Scientist: An arginine on a helix of this Gossypium pentatricopeptide repeat-containing protein meets both chains of our antibody Fv.

The target is: MTMAFTPEMAINMWNHMVENHVSTLDESANELLIGLCNLGRLVEVKRFVETMLDKRISIYDSTMEKLKNPFYKKGRSFRDKYDSLSREWKAMKMS

The starting Fv is: VH: EVQLVESGGGLVKPGGSLKLSCTASGFTFSSYNMSWVRQTPEKRLEWVAFINKYGDKSYYPDTVKGRFTISRDNAENTLYLQMSSLKSEDTAIYYCAREYDSIFEYWGLGTTLTVSS VL: DIQMTQSPSSLSASLGGRVTITCKASQDTQGAVAWYQHKPGKGPRLLIHYASTLQPGIPSRFSGSGSGRDYSFSISNLEPEDVATYYCLQVFSDPSFGAGTKLELK

Predicted complex (target, then binder):
Amino acid sequence: MTMAFTPEMAINMWNHMVENHVSTLDESANELLIGLCNLGRLVEVKRFVETMLDKRISIYDSTMEKLKNPFYKKGRSFRDKYDSLSREWKAMKMS
Amino acid sequence: EVQLVESGGGLVKPGGSLKLSCTASGFTFSSYNMSWVRQTPEKRLEWVAFINKYGDKSYYPDTVKGRFTISRDNAENTLYLQMSSLKSEDTAIYYCAREYDSIFEYWGLGTTLTVSS
Amino acid sequence: DIQMTQSPSSLSASLGGRVTITCKASQDTQGAVAWYQHKPGKGPRLLIHYASTLQPGIPSRFSGSGSGRDYSFSISNLEPEDVATYYCLQVFSDPSFGAGTKLELK
């Protein structure tokens, strides 16, 4: 039986990791983000990126690149949100 | 307390131009994206312009693209809407709105534009 | 663009009562829906953001729920101050509003 994560299960796991300050889970967080993006769950992707930046959890260059097209296709709100998050992400990388 | 005060509305003939202003107070204006939203005589609400907090990107719906220009002066805490080639369909109450998380969080009282021959 | 079909267009209810207004989106909006109160001579007032989150300072008798394409907004314990027109808004794509619901008291 193949185990499949639902978005709700993934969100609950993510919230638990954030509440317990588990910084060693960068790979899992990036995989979750890409998975939600592939499912088109863009509101949740946006919120997870915001949380990762706030908690200084590393977002890979390849992950940020994967978010661009889905966000830019949704119209001005997500276009602006991507640009804002990208600026914040770049600033965090340089510090 | 957040305050947004629009001004510059009036009566204009079709094909004319008008510039609206919105003065902001009670918050750090340069930290927020801003929009203009209008209410038509039929009581419909329509987004008409967006500008990011830096003033370097703006977006418009097709209905006004090429005719309306949003701008901001962060030093003067003021948002603008330059309107040209005005049509009767542009008759509305125009609100400026502060955005948070893509939501129009706070609105002004509005200024009325009437486009009539 | 995503269309928001708001129902009903008007309604009348008694003081102390409860009303429910709905919006159906033409596409999944993933909870990116807000609800506004609008009274003549004033700017719209944000009540609910992201489907169910009450804006600070808004009484708890206002509530929202929904997901996907289907969203509901309710007012309980109706007060005279609640006479207004109410609008839903989606922001998942370029913003679009429902046509509004005019609430009157009996």

Colleague: That is Arg76. Target residues have no prefix, antibody residues take H: or L:, and numbering is sequential along each chain. All structures and binding effects here come from computer prediction, not from experiments.

Scientist: What does H:Tyr54→Trp + L:Pro95→Asn do? The tyrosine rests against Arg87, the proline against Arg76.

Colleague: It gives a predicted gain and becomes the running best. H:Trp54 still lies against Arg87, while L:Asn95 hydrogen-bonds to Arg76. Either the broader ring or the new polar partner could be responsible.

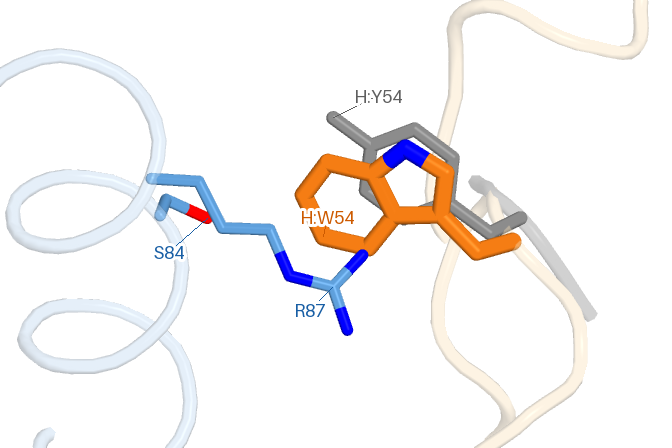
H:Tyr54→Trp beside Ser84 and Arg87, with the old side chain gray, the new one orange and target residues blue. Only one of the repeated predictions is pictured each time, with dashes for its possible hydrogen bonds; only those that persist from model to model count as bonds in the text.

Scientist: And H:Phe50→Lys + H:Asp101→Thr? The ring touches Arg76 and Asp80, and the aspartate forms salt bridges with Lys46 and Lys81.

Colleague: That design is expected to be a much weaker binder. The antibody shifts, H:Lys50 finds no stable partner, and H:Thr101 only grazes Lys46 and Glu50. Adding a positive charge and removing a negative one probably suits this basic surface poorly.

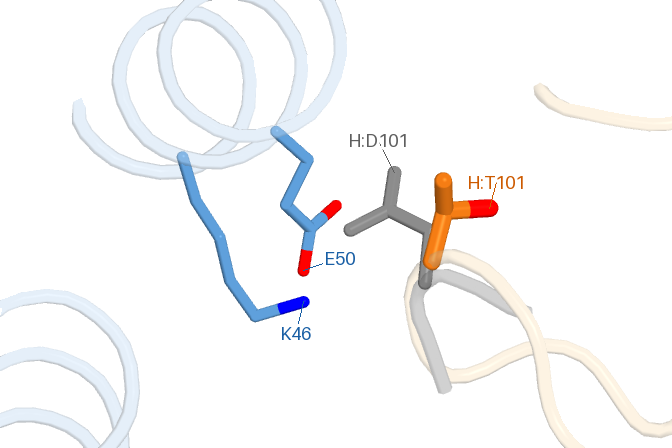
H:Asp101→Thr near Lys46 and Glu50, with the earlier binder superimposed on the new pose.

Scientist: What about H:Phe50→Trp + L:Ser93→Asp? That changes the same ring, plus a serine sharing a backbone hydrogen bond with Ser77.

Colleague: The predicted loss is large. H:Trp50 touches Asp80 but not Arg76, and L:Asp93 merely brushes Lys74 and Gly75. The larger ring may fit badly, or the light-chain loop may be displaced.

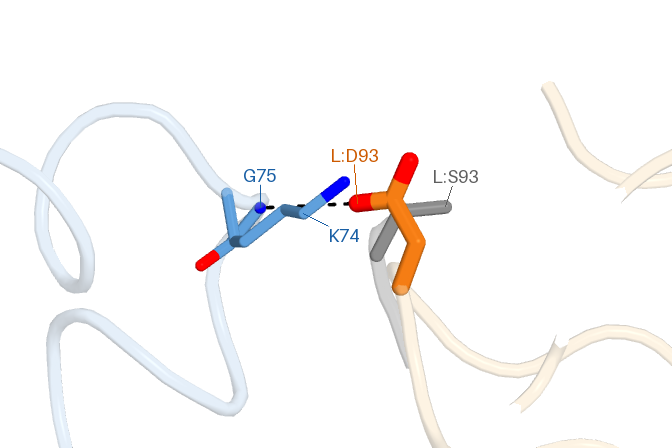
L:Ser93→Asp with Lys74 and Gly75.

Scientist: H:Tyr59 lies against Arg76 and Arg79. How does H:Tyr59→Glu fare?

Colleague: It is computed to be favorable and is carried forward. The glutamate keeps the Arg76 contact and adds a salt bridge to Arg79, which is likely worth more than the ring's packing.

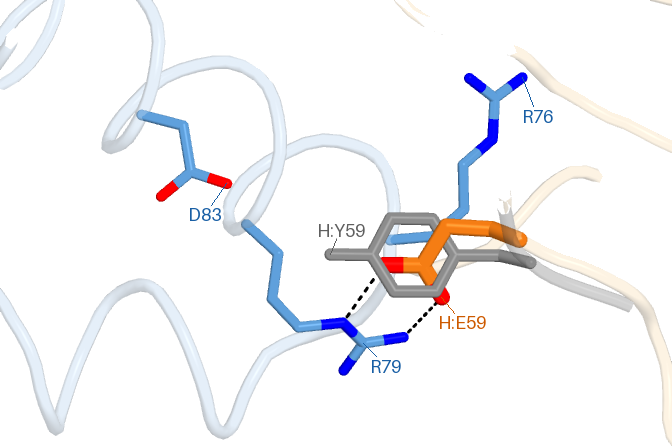
H:Tyr59→Glu among Arg76, Arg79 and Asp83.

Scientist: Take L:Phe92→Leu + L:Asn95→Glu. The ring contacts Val43, Lys74 and Phe78, and the asparagine bonds to Arg76.

Colleague: The pair is predicted to destabilize the complex. L:Glu95 makes a salt bridge with Arg76, but L:Leu92 misses Val43, and L:Ser93 loses its backbone bonds to Ser77. A new charge pair apparently cannot offset disturbances along the loop.

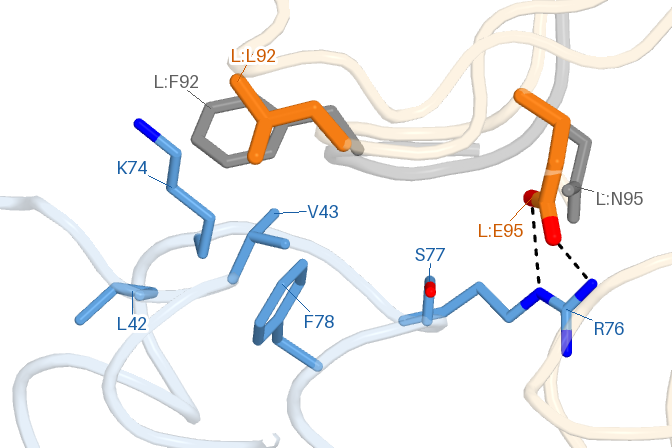
L:Phe92→Leu + L:Asn95→Glu with Val43, Lys74, Arg76, Ser77 and Phe78.

Scientist: What of H:Glu59→Arg + H:Phe104→Trp? The glutamate pairs with Arg79, while the phenylalanine hardly reaches Arg76.

Colleague: It is computed to be strongly unfavorable. No reliable bound arrangement emerges, so the new contacts are unknown. Repulsion between H:Arg59 and the target's arginines is plausible, as is crowding by the tryptophan.

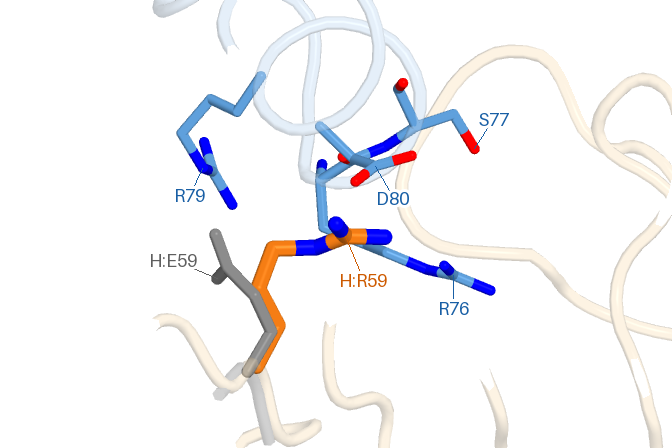
H:Glu59→Arg near Arg76 and Arg79, overlaid on the earlier design's pose.

Scientist: L:Asp94 hydrogen-bonds to the backbone of Arg76. What happens with L:Asp94→Ser?

Colleague: We get a predicted loss. Serine only skims Arg76 and Ser77, probably because it is too short to make the bond that the carboxylate accepts.

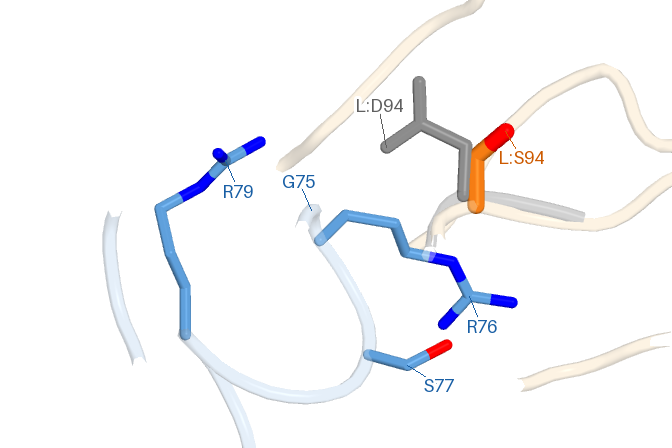
L:Asp94→Ser beside Gly75, Arg76, Ser77 and Arg79.

Scientist: And H:Asp56→Val + H:Ser102→Tyr? The aspartate has a salt bridge to Arg87, and the serine sits against Ser77.

Colleague: Expect a far weaker binder, with no dependable predicted placement. Valine cannot pair with a charge, and tyrosine may be too bulky beside Ser77, but their effects cannot be separated.

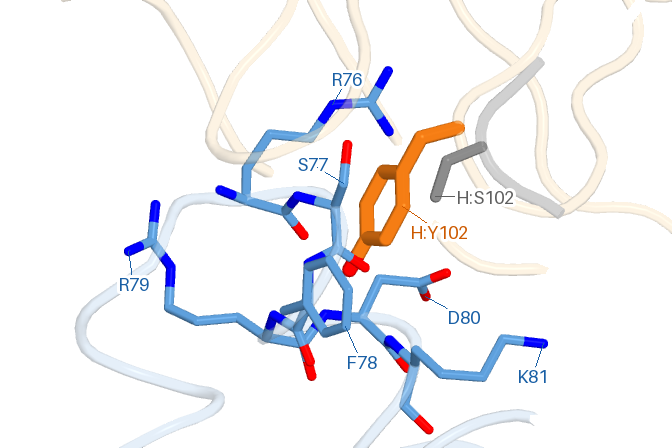
H:Ser102→Tyr by the stretch from Arg76 to Lys81, overlaid on the earlier design's pose.

Scientist: How about H:Glu59→Tyr + H:Phe104→Leu, changing the partner of Arg79 and the ring at the fringe of Arg76?

Colleague: That is computed to be unfavorable. H:Tyr59 leans on both arginines without a salt bridge, and H:Leu104 has no lasting target contact. This agrees with the earlier preference for glutamate, though the leucine may contribute.

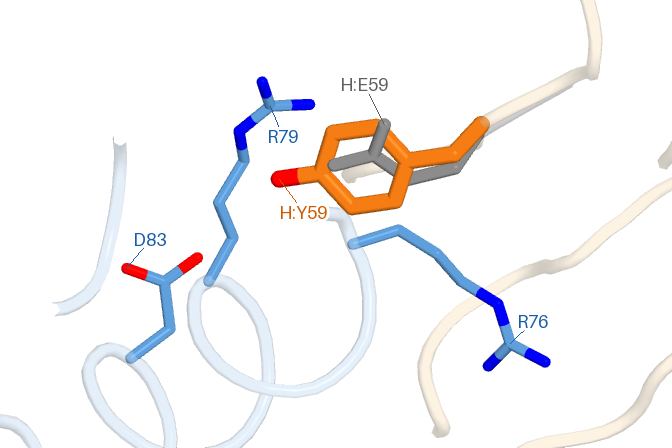
H:Glu59→Tyr with Arg76, Arg79 and Asp83.

Scientist: Consider L:Tyr50→Lys + L:Asn95→Gln. The tyrosine touches Val43 and hydrogen-bonds to Lys46, while the asparagine bonds to Arg76.

Colleague: Together they are predicted to destabilize the complex greatly. L:Gln95 still bonds to Arg76, but L:Lys50 has no settled contact, and L:Gln30 loses its bonds to the backbone of Leu42 and Val43. A lysine near Lys46 may push that edge away.

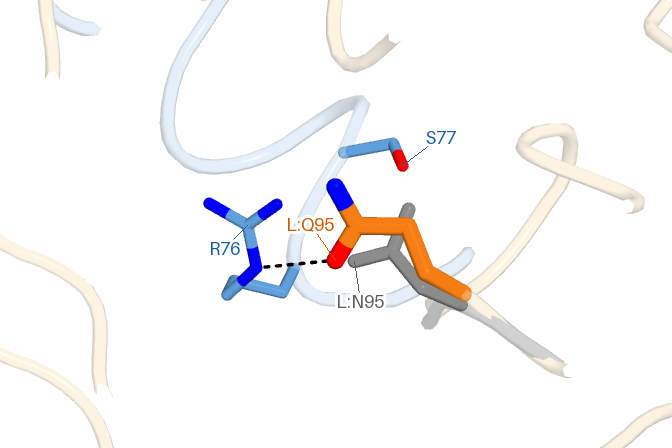
L:Asn95→Gln beside Arg76 and Ser77.

Scientist: What does L:Asn95→Tyr do alone, in place of that amide bonded to Arg76?

Colleague: It brings a large predicted loss, and the complex has no trustworthy geometry. The space beside Arg76 probably cannot hold so big a ring.

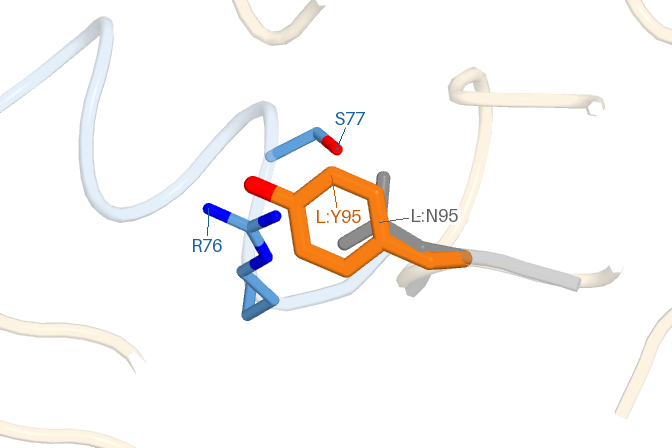
L:Asn95→Tyr near Arg76 and Ser77, overlaid on the earlier design's pose.

Scientist: And H:Trp54→Tyr + L:Asn95→Tyr? This also changes the ring lying against Ser84 and Arg87.

Colleague: The design is computed to be highly unfavorable, again without a credible placement. L:Tyr95 does that by itself, so we learn little about H:Trp54.

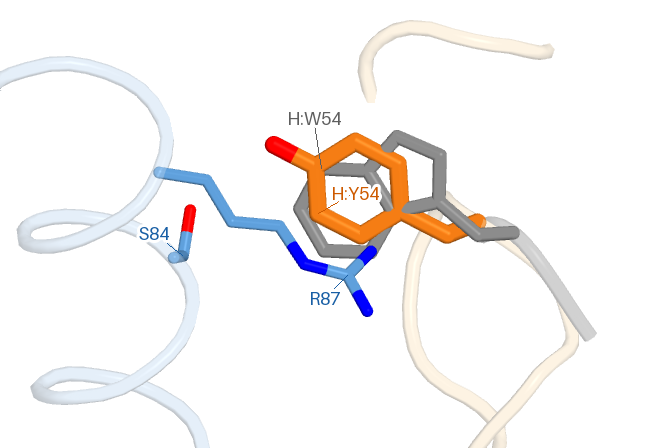
H:Trp54→Tyr with Ser84 and Arg87.

Scientist: What about H:Ser35→Asp + H:Asp56→Arg? The serine just reaches Arg76, and the aspartate pairs with Arg87.

Colleague: A much weaker binder is expected, and its position on the target is uncertain. H:Arg56 would presumably repel Arg87, while H:Asp35 might bury a charge without a good partner.

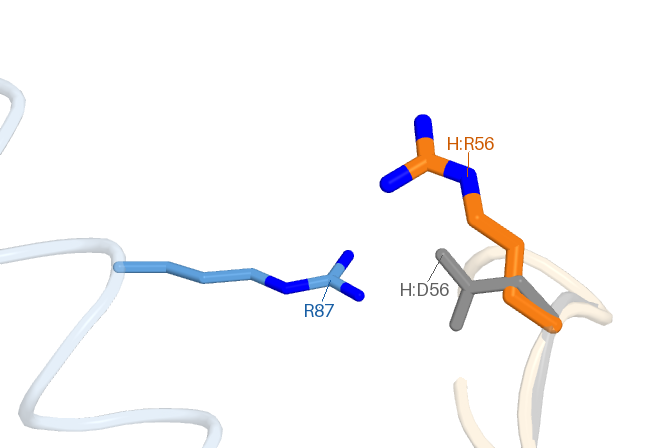
H:Asp56→Arg near Arg87, overlaid on the earlier design's pose.

Scientist: How does L:Phe92→Trp + L:Asp94→Gly fare? The ring meets Val43, Lys74 and Phe78, and the aspartate holds the Arg76 backbone.

Colleague: There is a steep predicted loss, with no reliable structure to inspect. Glycine removes the carboxylate, as serine does, and may loosen the loop. Tryptophan could also crowd its neighbors.

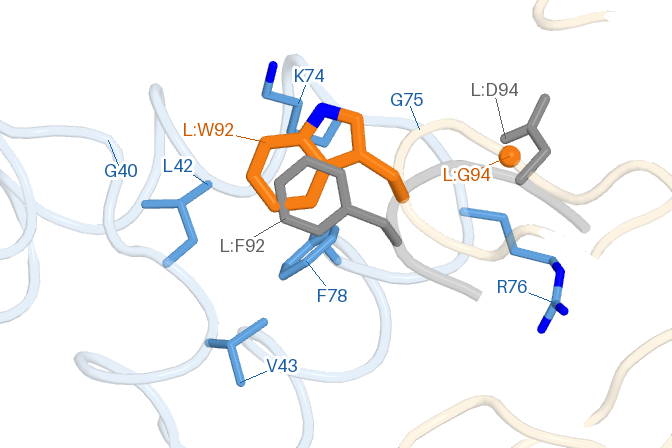
L:Phe92→Trp + L:Asp94→Gly with Val43, Lys74, Arg76 and Phe78.

Scientist: And L:Val91→Phe + L:Phe92→Met? That replaces the same ring and a valine whose backbone bonds to Ser77.

Colleague: The pair is predicted to stabilize the complex and joins the running best. L:Phe91 keeps the backbone bond, and L:Met92 touches Lys74 and Phe78 but not Val43. H:Asp101 and H:Ser102 gain hydrogen bonds to Lys81. Those also appear in designs with predicted losses, so the contacts do not readily explain this result.

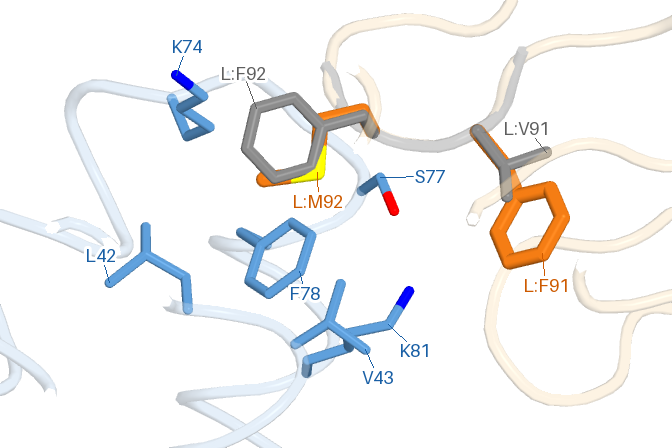
L:Val91→Phe + L:Phe92→Met with Val43, Lys74, Ser77, Phe78 and Lys81.

Scientist: What of L:Met92→Leu + L:Asn95→Gln? The methionine rests on Lys74 and Phe78, and the asparagine bonds to Arg76.

Colleague: It is computed to be very unfavorable. Both replacements keep those contacts, but L:Ser93 loses its backbone bond with Ser77, and L:Asp94 no longer nestles against Arg76. A branched side chain or a longer amide may distort the loop.

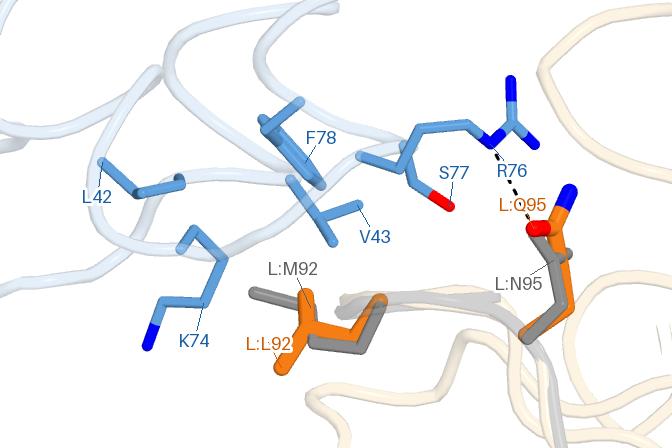
L:Met92→Leu + L:Asn95→Gln with Lys74, Arg76, Ser77 and Phe78.

Scientist: Which design is best overall?

Colleague: The one carrying H:Tyr54→Trp + H:Tyr59→Glu + L:Val91→Phe + L:Phe92→Met + L:Pro95→Asn. It is expected to be a far stronger binder than the start, and its interface is predicted with confidence.

Its sequence is: VH: EVQLVESGGGLVKPGGSLKLSCTASGFTFSSYNMSWVRQTPEKRLEWVAFINKWGDKSEYPDTVKGRFTISRDNAENTLYLQMSSLKSEDTAIYYCAREYDSIFEYWGLGTTLTVSS VL: DIQMTQSPSSLSASLGGRVTITCKASQDTQGAVAWYQHKPGKGPRLLIHYASTLQPGIPSRFSGSGSGRDYSFSISNLEPEDVATYYCLQFMSDNSFGAGTKLELK

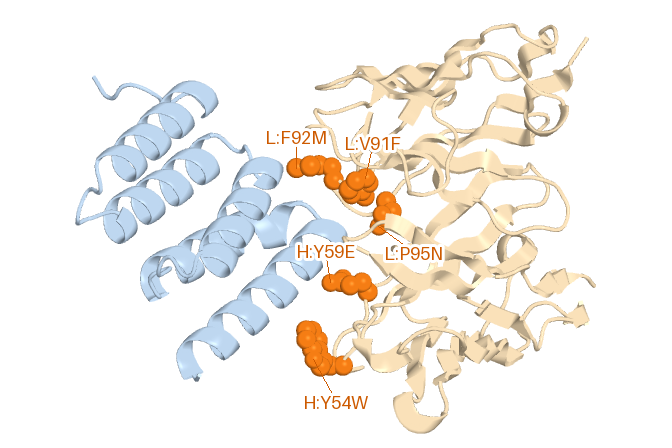
The whole final complex, with the target pale blue, the binder pale orange and side chains that differ from the start as orange spheres.

Scientist: So what does this target want from a binder?

Colleague: The predictions favor acids facing its basic residues: H:Glu59 at Arg79, H:Glu99 at Arg76, H:Asp56 at Arg87, and H:Asp101 at Lys46 and Lys81. Around Arg76 they favor the rings of H:Trp47 and H:Phe50, the compact amide of L:Asn95, and L:Asp94 bonding to its backbone. The favored packing puts H:Trp54 on Arg87 and flexible L:Met92, accompanied by L:Phe91, on Lys74 and Phe78. Single replacements support only H:Glu59, L:Asp94 and L:Asn95, so the rest is inferred from paired changes or contacts alone.

The predictions argue against adding positive charges opposite this surface, removing paired acids, putting a bulky ring in place of L:Asn95, or disturbing the light-chain backbone bonds to Ser77.